Notebook: a minibinder against a lipocalin-like domain from Actinomycetes

The target is a lipocalin-like domain-containing protein from Actinomycetes, and the sequence below may be one domain of it.

Target sequence: MSEVPRIMSEPPSGLFRSWVHSYEEDHDDVRVYRPDDHPFPPARGRRGMEFAPDGTYVDHPLGRGDAPGAVPGRWRLVSDRHIALTFGGARPDRELEIVRCDEDVLHVRRLTG

The site is mostly strands and loops, and it is rich in arginine: R31, R44, R47, R64, R91, R94 and R110. An acidic loop (D26, D28, D29) lies near Y23, and P61, L62, A70, V71 and A90 offer nonpolar surface. The binder is a 91-residue minibinder.

Starting binder sequence: GPVKLKEIKENPNDIYAFFNVEKNGKDKVVEKIKKLLKEFGWTFEVKEVDKGINILADDFVDIFVDEGEVILVIDKDGSKKDAKELIELLI

Co-folded model of the target and the binder:
Amino acid sequence: MSEVPRIMSEPPSGLFRSWVHSYEEDHDDVRVYRPDDHPFPPARGRRGMEFAPDGTYVDHPLGRGDAPGAVPGRWRLVSDRHIALTFGGARPDRELEIVRCDEDVLHVRRLTG
Amino acid sequence: GPVKLKEIKENPNDIYAFFNVEKNGKDKVVEKIKKLLKEFGWTFEVKEVDKGINILADDFVDIFVDEGEVILVIDKDGSKKDAKELIELLI
């Protein structure tokens, strides 16, 4: 038994948008995000993140405005549903597991070494 | 001082702390936060953003300050020992 096919993995297409942390929905080791047009309760600052098909990742630090801050990085698929994040030294590298991704919700788990 | 604790919400992965900032207290609060982070030995970045100031210590502590409020998030995955103490020292 000498062959294991190398399957080209792709992240879920729904991943490619701007996400806002819905910390009220977090459970266990899972962080829950909603699209940026989700009807969040008013007057709460939130963290966010964004994935682009070209490998761009953006972390949005805590903020309240229409133009939140941005910490640019890169994402790369390591294996099915397992994404590596790099920031060119601005932050430690990270790995995420996509637990669930559909049109209105993203569940991620941060993987620790 | 210029900061009054409003709410703490401890989630499984994060701790959120919300503080009211007294009128004209923003700059004093920002300087107090920067001093505390330096005393902890943490590197941090300060950015002006659309509605206020963001202070980031890696991805473990994220702080937003405007004229009326401080919002502080501690990421439990970061494992920094003194992170919860920052909330107490800010009070």

Initially, binder acids D59, D62, D66, E69, D75 and D77 pair with target arginines, while F64, I71 and V73 cover target L62. Each trial makes one or two swaps in the current lead, the best binder so far. Structures and binding effects here are all computed; they are plausible, but nothing has been measured.

1. Trial 1 swaps V49A, on strand 3 of the binder. Following V49A, this binder is predicted to bind the target about as tightly as the current lead, which stays as it is. V49 only grazes target G69, and A49 has no lasting contact there. The likely reason for the small effect is that the valine had little contact to lose.

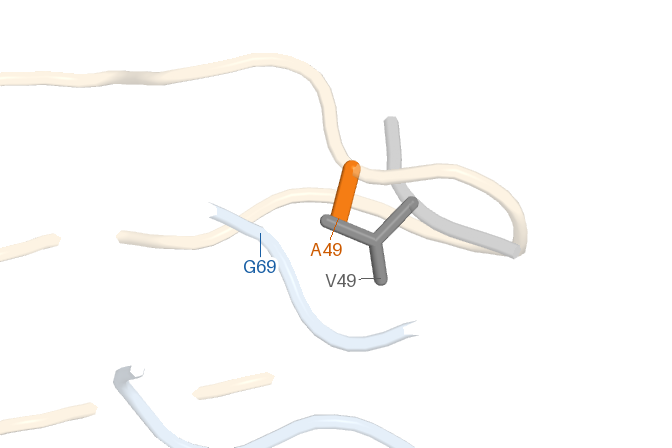
V49A beside target G69, with the old side chain in gray, the new one in orange and the target in blue. Each close-up shows one of several predicted models, with close polar atoms joined by dashes; the discussion ignores those that don't recur across predictions.

2. Trial 2 swaps F18H, on strand 2. F18H, within the binding region, is predicted to disfavor binding, so the swap is dropped. Both side chains lie against target R44, but with H18 the neighboring binder residue Y16 loses its contact with target Y23. A plausible reason is that histidine, smaller and more polar than phenylalanine, covers the arginine less well.

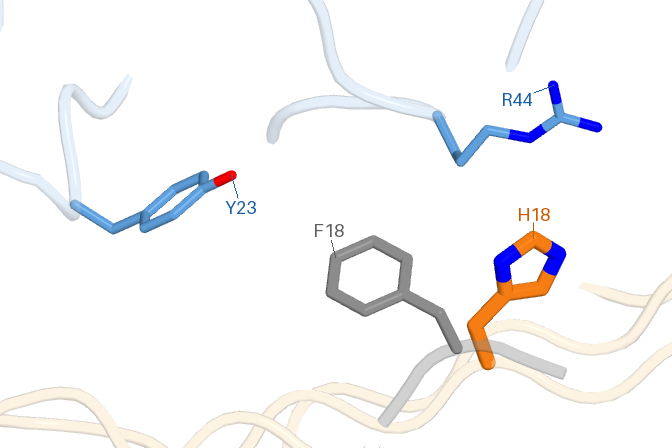
F18H, with target residues Y23 and R44.

3. Trial 3 swaps F18Y on strand 2 and E45M on strand 3. The interaction made by the F18Y, E45M variant is predicted to gain strength over the current lead, and both swaps are carried forward. Y18 keeps the large aromatic ring and still rests on target R44. E45 has no lasting contact, whereas M45 lies against target V71 and A90. Methionine probably suits that nonpolar surface better than a charged glutamate, but the paired test cannot divide the credit.

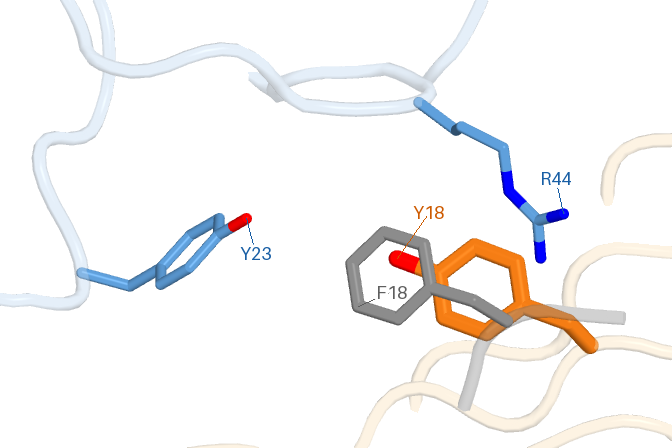
F18Y, with target residues Y23 and R44.

4. Trial 4 swaps K47I, also on strand 3. The K47I variant shows improved predicted binding to the target and becomes the current lead. K47 hydrogen-bonds through its side chain to the backbone of target A70; I47 gives that up and touches A70 and V71 only lightly. Nearby, M45 now reaches target R91, and the backbone of binder D58 hydrogen-bonds to R91. The gain may reflect a nonpolar side chain fitting better than a charged one beside alanine and valine.

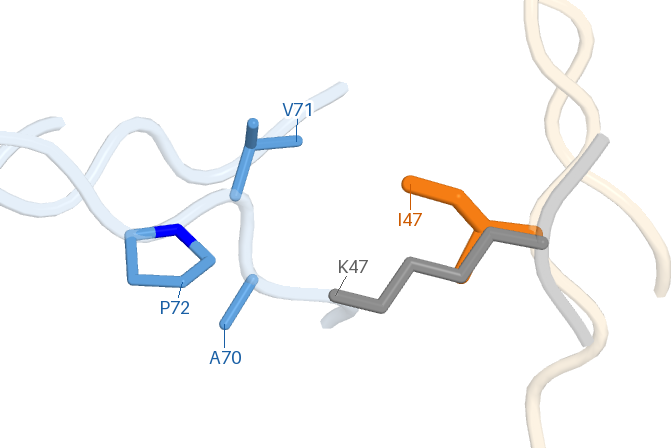
K47I, with target residues A70, V71 and P72.

5. Trial 5 swaps N13L and D58E, both in binder loops. Given N13L and D58E, the binder will likely bind the target better, by prediction, and both swaps are kept. N13 hydrogen-bonds to target D26 and to the backbone of V30; L13 loses those bonds but lies against D29, V30 and R31. E58 keeps the acidic charge and the backbone hydrogen bond to R91. Leucine's larger nonpolar surface may help against V30, though the two swaps are not separated.

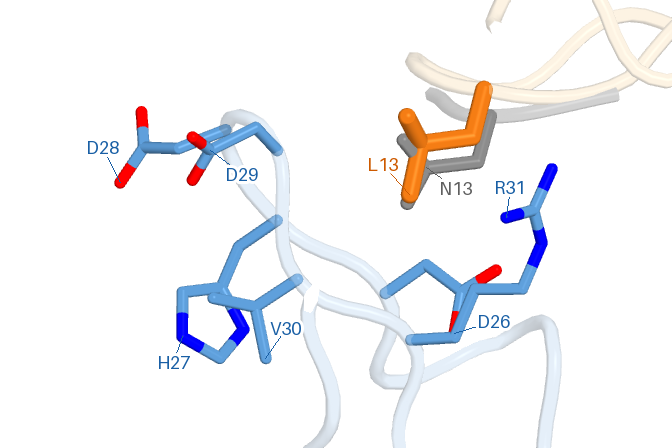
N13L, with target residues D26, H27, D28, D29, V30 and R31.

6. Trial 6 swaps L13I in the loop and N54R on strand 4. Following L13I and N54R, this binder is predicted to bind the target far less tightly, and the current lead stands. I13 still touches D26, D29 and R31 but no longer V30. N54 hydrogen-bonds to the backbone of target L62; R54 loses that bond, pairs with target D59 and comes close to R91. Like charges at R91 may contribute, but the share of each swap is unknown.

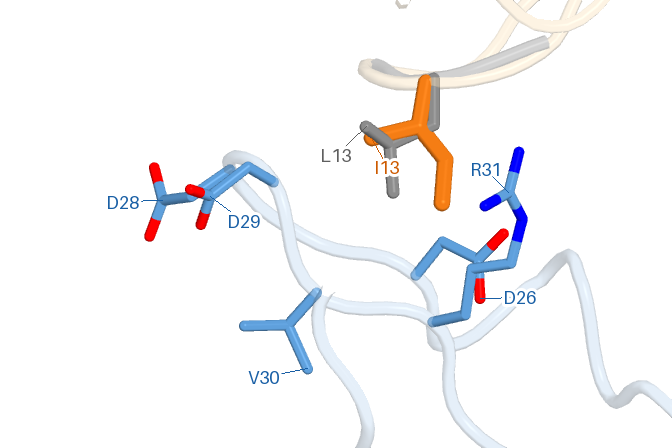
L13I, with target residues D26, D28, D29, V30 and R31.

7. Trial 7 swaps K6E on strand 1 and D66E on strand 5. Together, K6E and D66E are predicted to have a roughly neutral influence on binding, and the current lead is unchanged. K6 lies against target R44 despite their like charges, while E6 forms a salt bridge with it. E66 keeps the salt bridge that D66 makes with R64. The new charge pair at R44 perhaps adds little because such surface charges are also well satisfied by water.

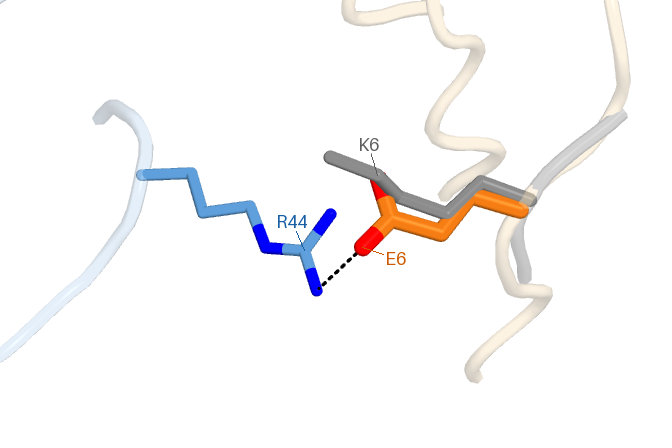
K6E, with target residue R44.

8. Trial 8 swaps E58R, in the loop before strand 5. The interaction made by the E58R variant is predicted to lose strength against the current lead, so E58 stays. E58 makes a backbone hydrogen bond to target R91; R58 loses it and only brushes R91 and P92. Farther off, binder N11 loses its hydrogen bonds to D26 and the Y23 backbone. A positive side chain beside an arginine is probably unfavorable here.

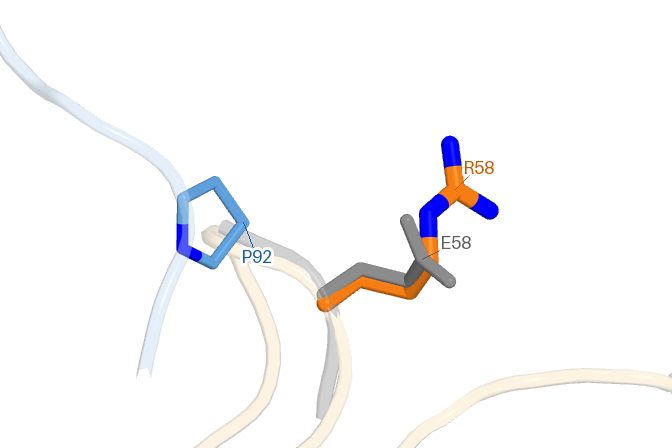
E58R, with target residue P92.

9. Trial 9 swaps D59Q in the same loop and V61A on strand 5. The D59Q, V61A variant shows reduced predicted binding to the target, and the current lead is retained. Binder D59 forms a salt bridge with target R110 and lies against P92. Q59 keeps P92 and gains hydrogen bonds around D93 and R94, but has no charge to offer R110. That missing charge is a likely cost. Position 61 has no lasting target contact before or after.

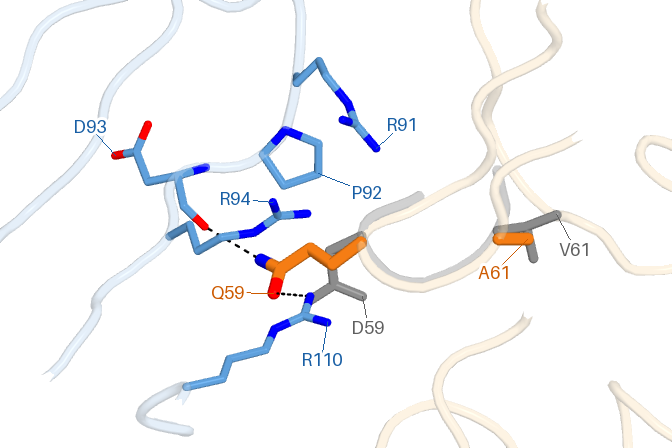
D59Q and V61A, with target residues R91, P92, D93, R94 and R110.

10. Trial 10 swaps V61D on strand 5 and I71D on strand 6. If the binder is given V61D and I71D, it will likely bind the target worse, by prediction, and neither is adopted. I71 lies against target R44 and L62. D71 forms salt bridges with R44 and R64 and still touches L62, so charge pairing evidently does not make up the difference. Aspartate's smaller nonpolar surface against L62 may matter, but V61D could also contribute.

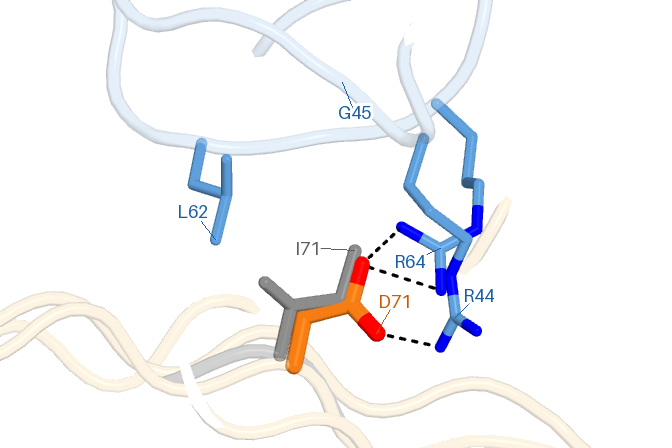
I71D, with target residues R44, G45, L62 and R64.

11. Trial 11 swaps N11D on strand 1 and D77Y in a loop. Following N11D and D77Y, this binder is predicted to bind the target far less tightly, and the current lead holds. N11 hydrogen-bonds to target D26 and to the Y23 backbone, while D77 forms a salt bridge with R31 and touches R110. The model does not place the variant reliably, so its new contacts cannot be read. D11 would put like charge near D26, and Y77 gives up the charge facing R31; either could hurt.

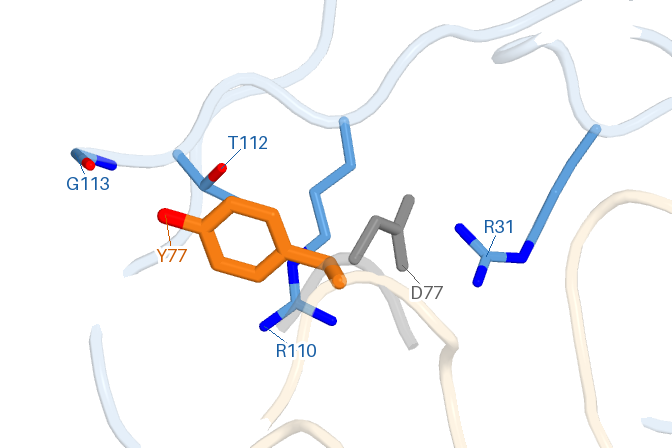
D77Y laid onto the pose of the earlier design, with target residues R31, R110, T112 and G113.

12. Trial 12 swaps G1S at the start of the chain and L86F on helix 2. G1S and L86F are predicted to have a nearly neutral influence on binding, and the current lead remains. Neither position has a lasting target contact, before or after. Binder D77 does lose its contacts with R31 and R110 in this model, without a clear effect on the prediction. Distance from the interface is the simplest explanation for the small change.

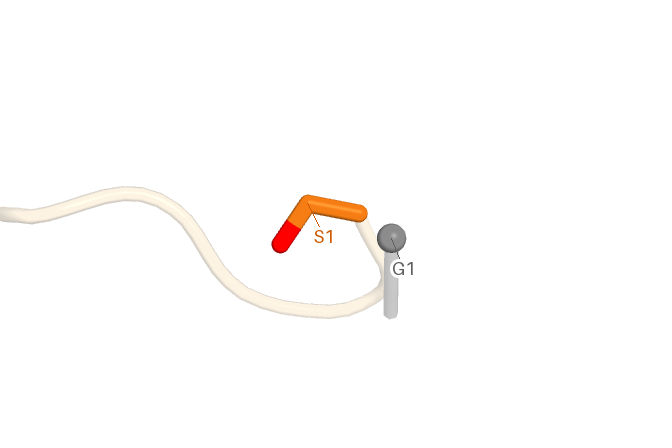
G1S, with no target residue close enough to be drawn.

13. Trial 13 swaps N11E on strand 1 and D59P in the loop. The interaction made by the N11E, D59P variant is predicted to lose strength against the current lead, which is kept. E11 rests against target Y23 but loses N11's hydrogen bonds to D26 and the Y23 backbone. P59 has no lasting contact, so the salt bridge with R110 is gone. Losing that charge is a plausible cost, as is an acid near D26, but the trial does not separate them.

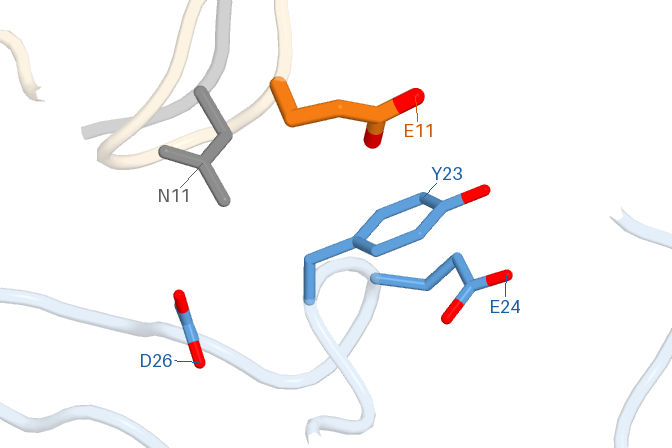
N11E, with target residues Y23, E24 and D26.

14. Trial 14 swaps D75E, on strand 6. The D75E variant shows essentially unchanged predicted binding to the target, and D75 stays. D75 forms salt bridges with target R31, R47 and R110. E75 keeps all three and adds R94, while binder D59 loses some contact with R110. Since both residues are acidic, either can probably serve this arginine cluster.

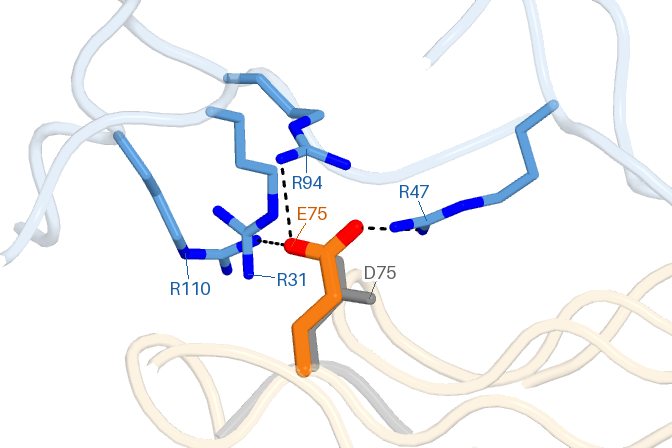
D75E, with target residues R31, R47, R94 and R110.

15. Trial 15 swaps F64L on strand 5 and V73I on strand 6. If the binder is given F64L and V73I, it will likely bind the target much worse, by prediction, and both are set aside. Yet L64 still covers target L62 and also touches G63 and R64, while I73 touches R47 as well as L62. Some contacts elsewhere disappear, including the salt bridge between binder D77 and target R31. The contacts do not explain so large a drop, and the swaps are not separated.

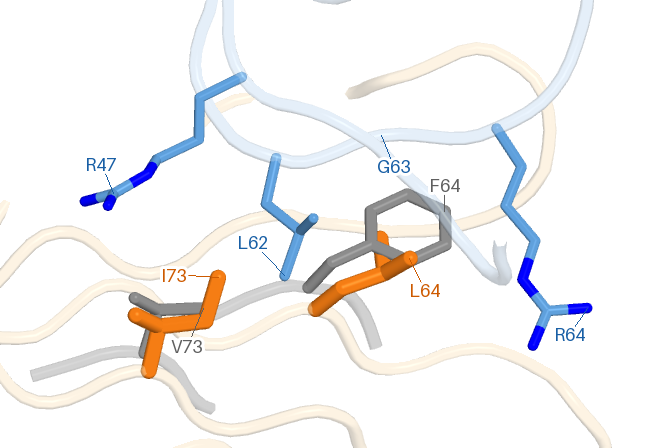
F64L and V73I, with target residues R47, L62, G63 and R64.

16. Trial 16 swaps D14S, on strand 2. Following D14S, this binder is predicted to bind the target about as tightly as the current lead, which is not replaced. D14 forms salt bridges with target R31 and R47 but sits near acidic D26. S14 keeps only a hydrogen bond to R31. Relief from the like charge at D26 may offset the lost salt bridges.

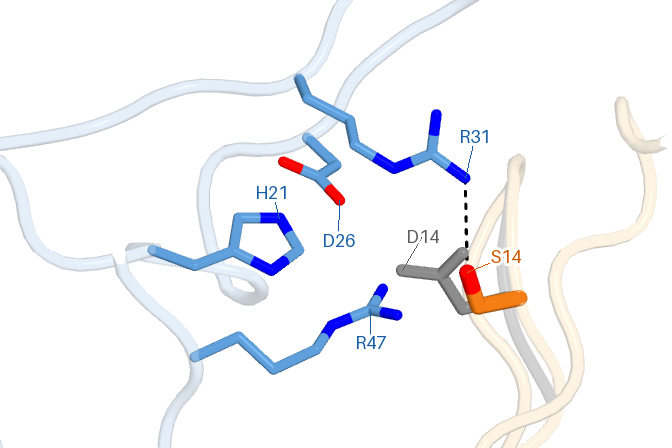
D14S, with target residues H21, D26, R31 and R47.

The overall best is therefore the binder from trial 5, carrying N13L, F18Y, E45M, K47I and D58E. It is predicted to bind far better than the starting binder.

Final binder sequence: GPVKLKEIKENPLDIYAYFNVEKNGKDKVVEKIKKLLKEFGWTFMVIEVDKGINILAEDFVDIFVDEGEVILVIDKDGSKKDAKELIELLI

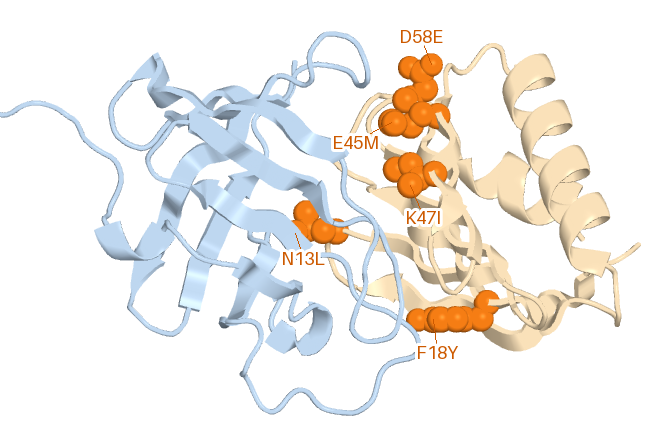
The whole final complex, with the target in pale blue, the binder in pale orange and the side chains that differ from the start as orange spheres.

What this target wants from a binder, as far as the predictions go, is nonpolar and aromatic cover combined with well-placed acids. At position 18, against target R44, they favor a large aromatic side chain over histidine. At 47, beside A70 and V71, they favor isoleucine over lysine. M45 and L13 belong to improved pairs, so nonpolar side chains there are promising but not proven individually.

Among the arginines, an acid at 58 is favored over arginine near R91; whether aspartate or glutamate is better there remains open. Keeping D59 opposite R110 is also favored, since both variants without it are predicted to be weaker, though each carried a second swap. Acid placement matters more than acid count: D75E and D14S change little, and so does the pair K6E and D66E.

Around L62, the predictions favor keeping F64, I71 and V73, with the caution that their replacements were tested only in pairs. N11, near D26 and Y23, is best left as asparagine for now, because both acidic replacements appear in weaker pairs. The patterns to avoid are added positive charge near R91, an acid in place of I71, and loss of the acid facing R110.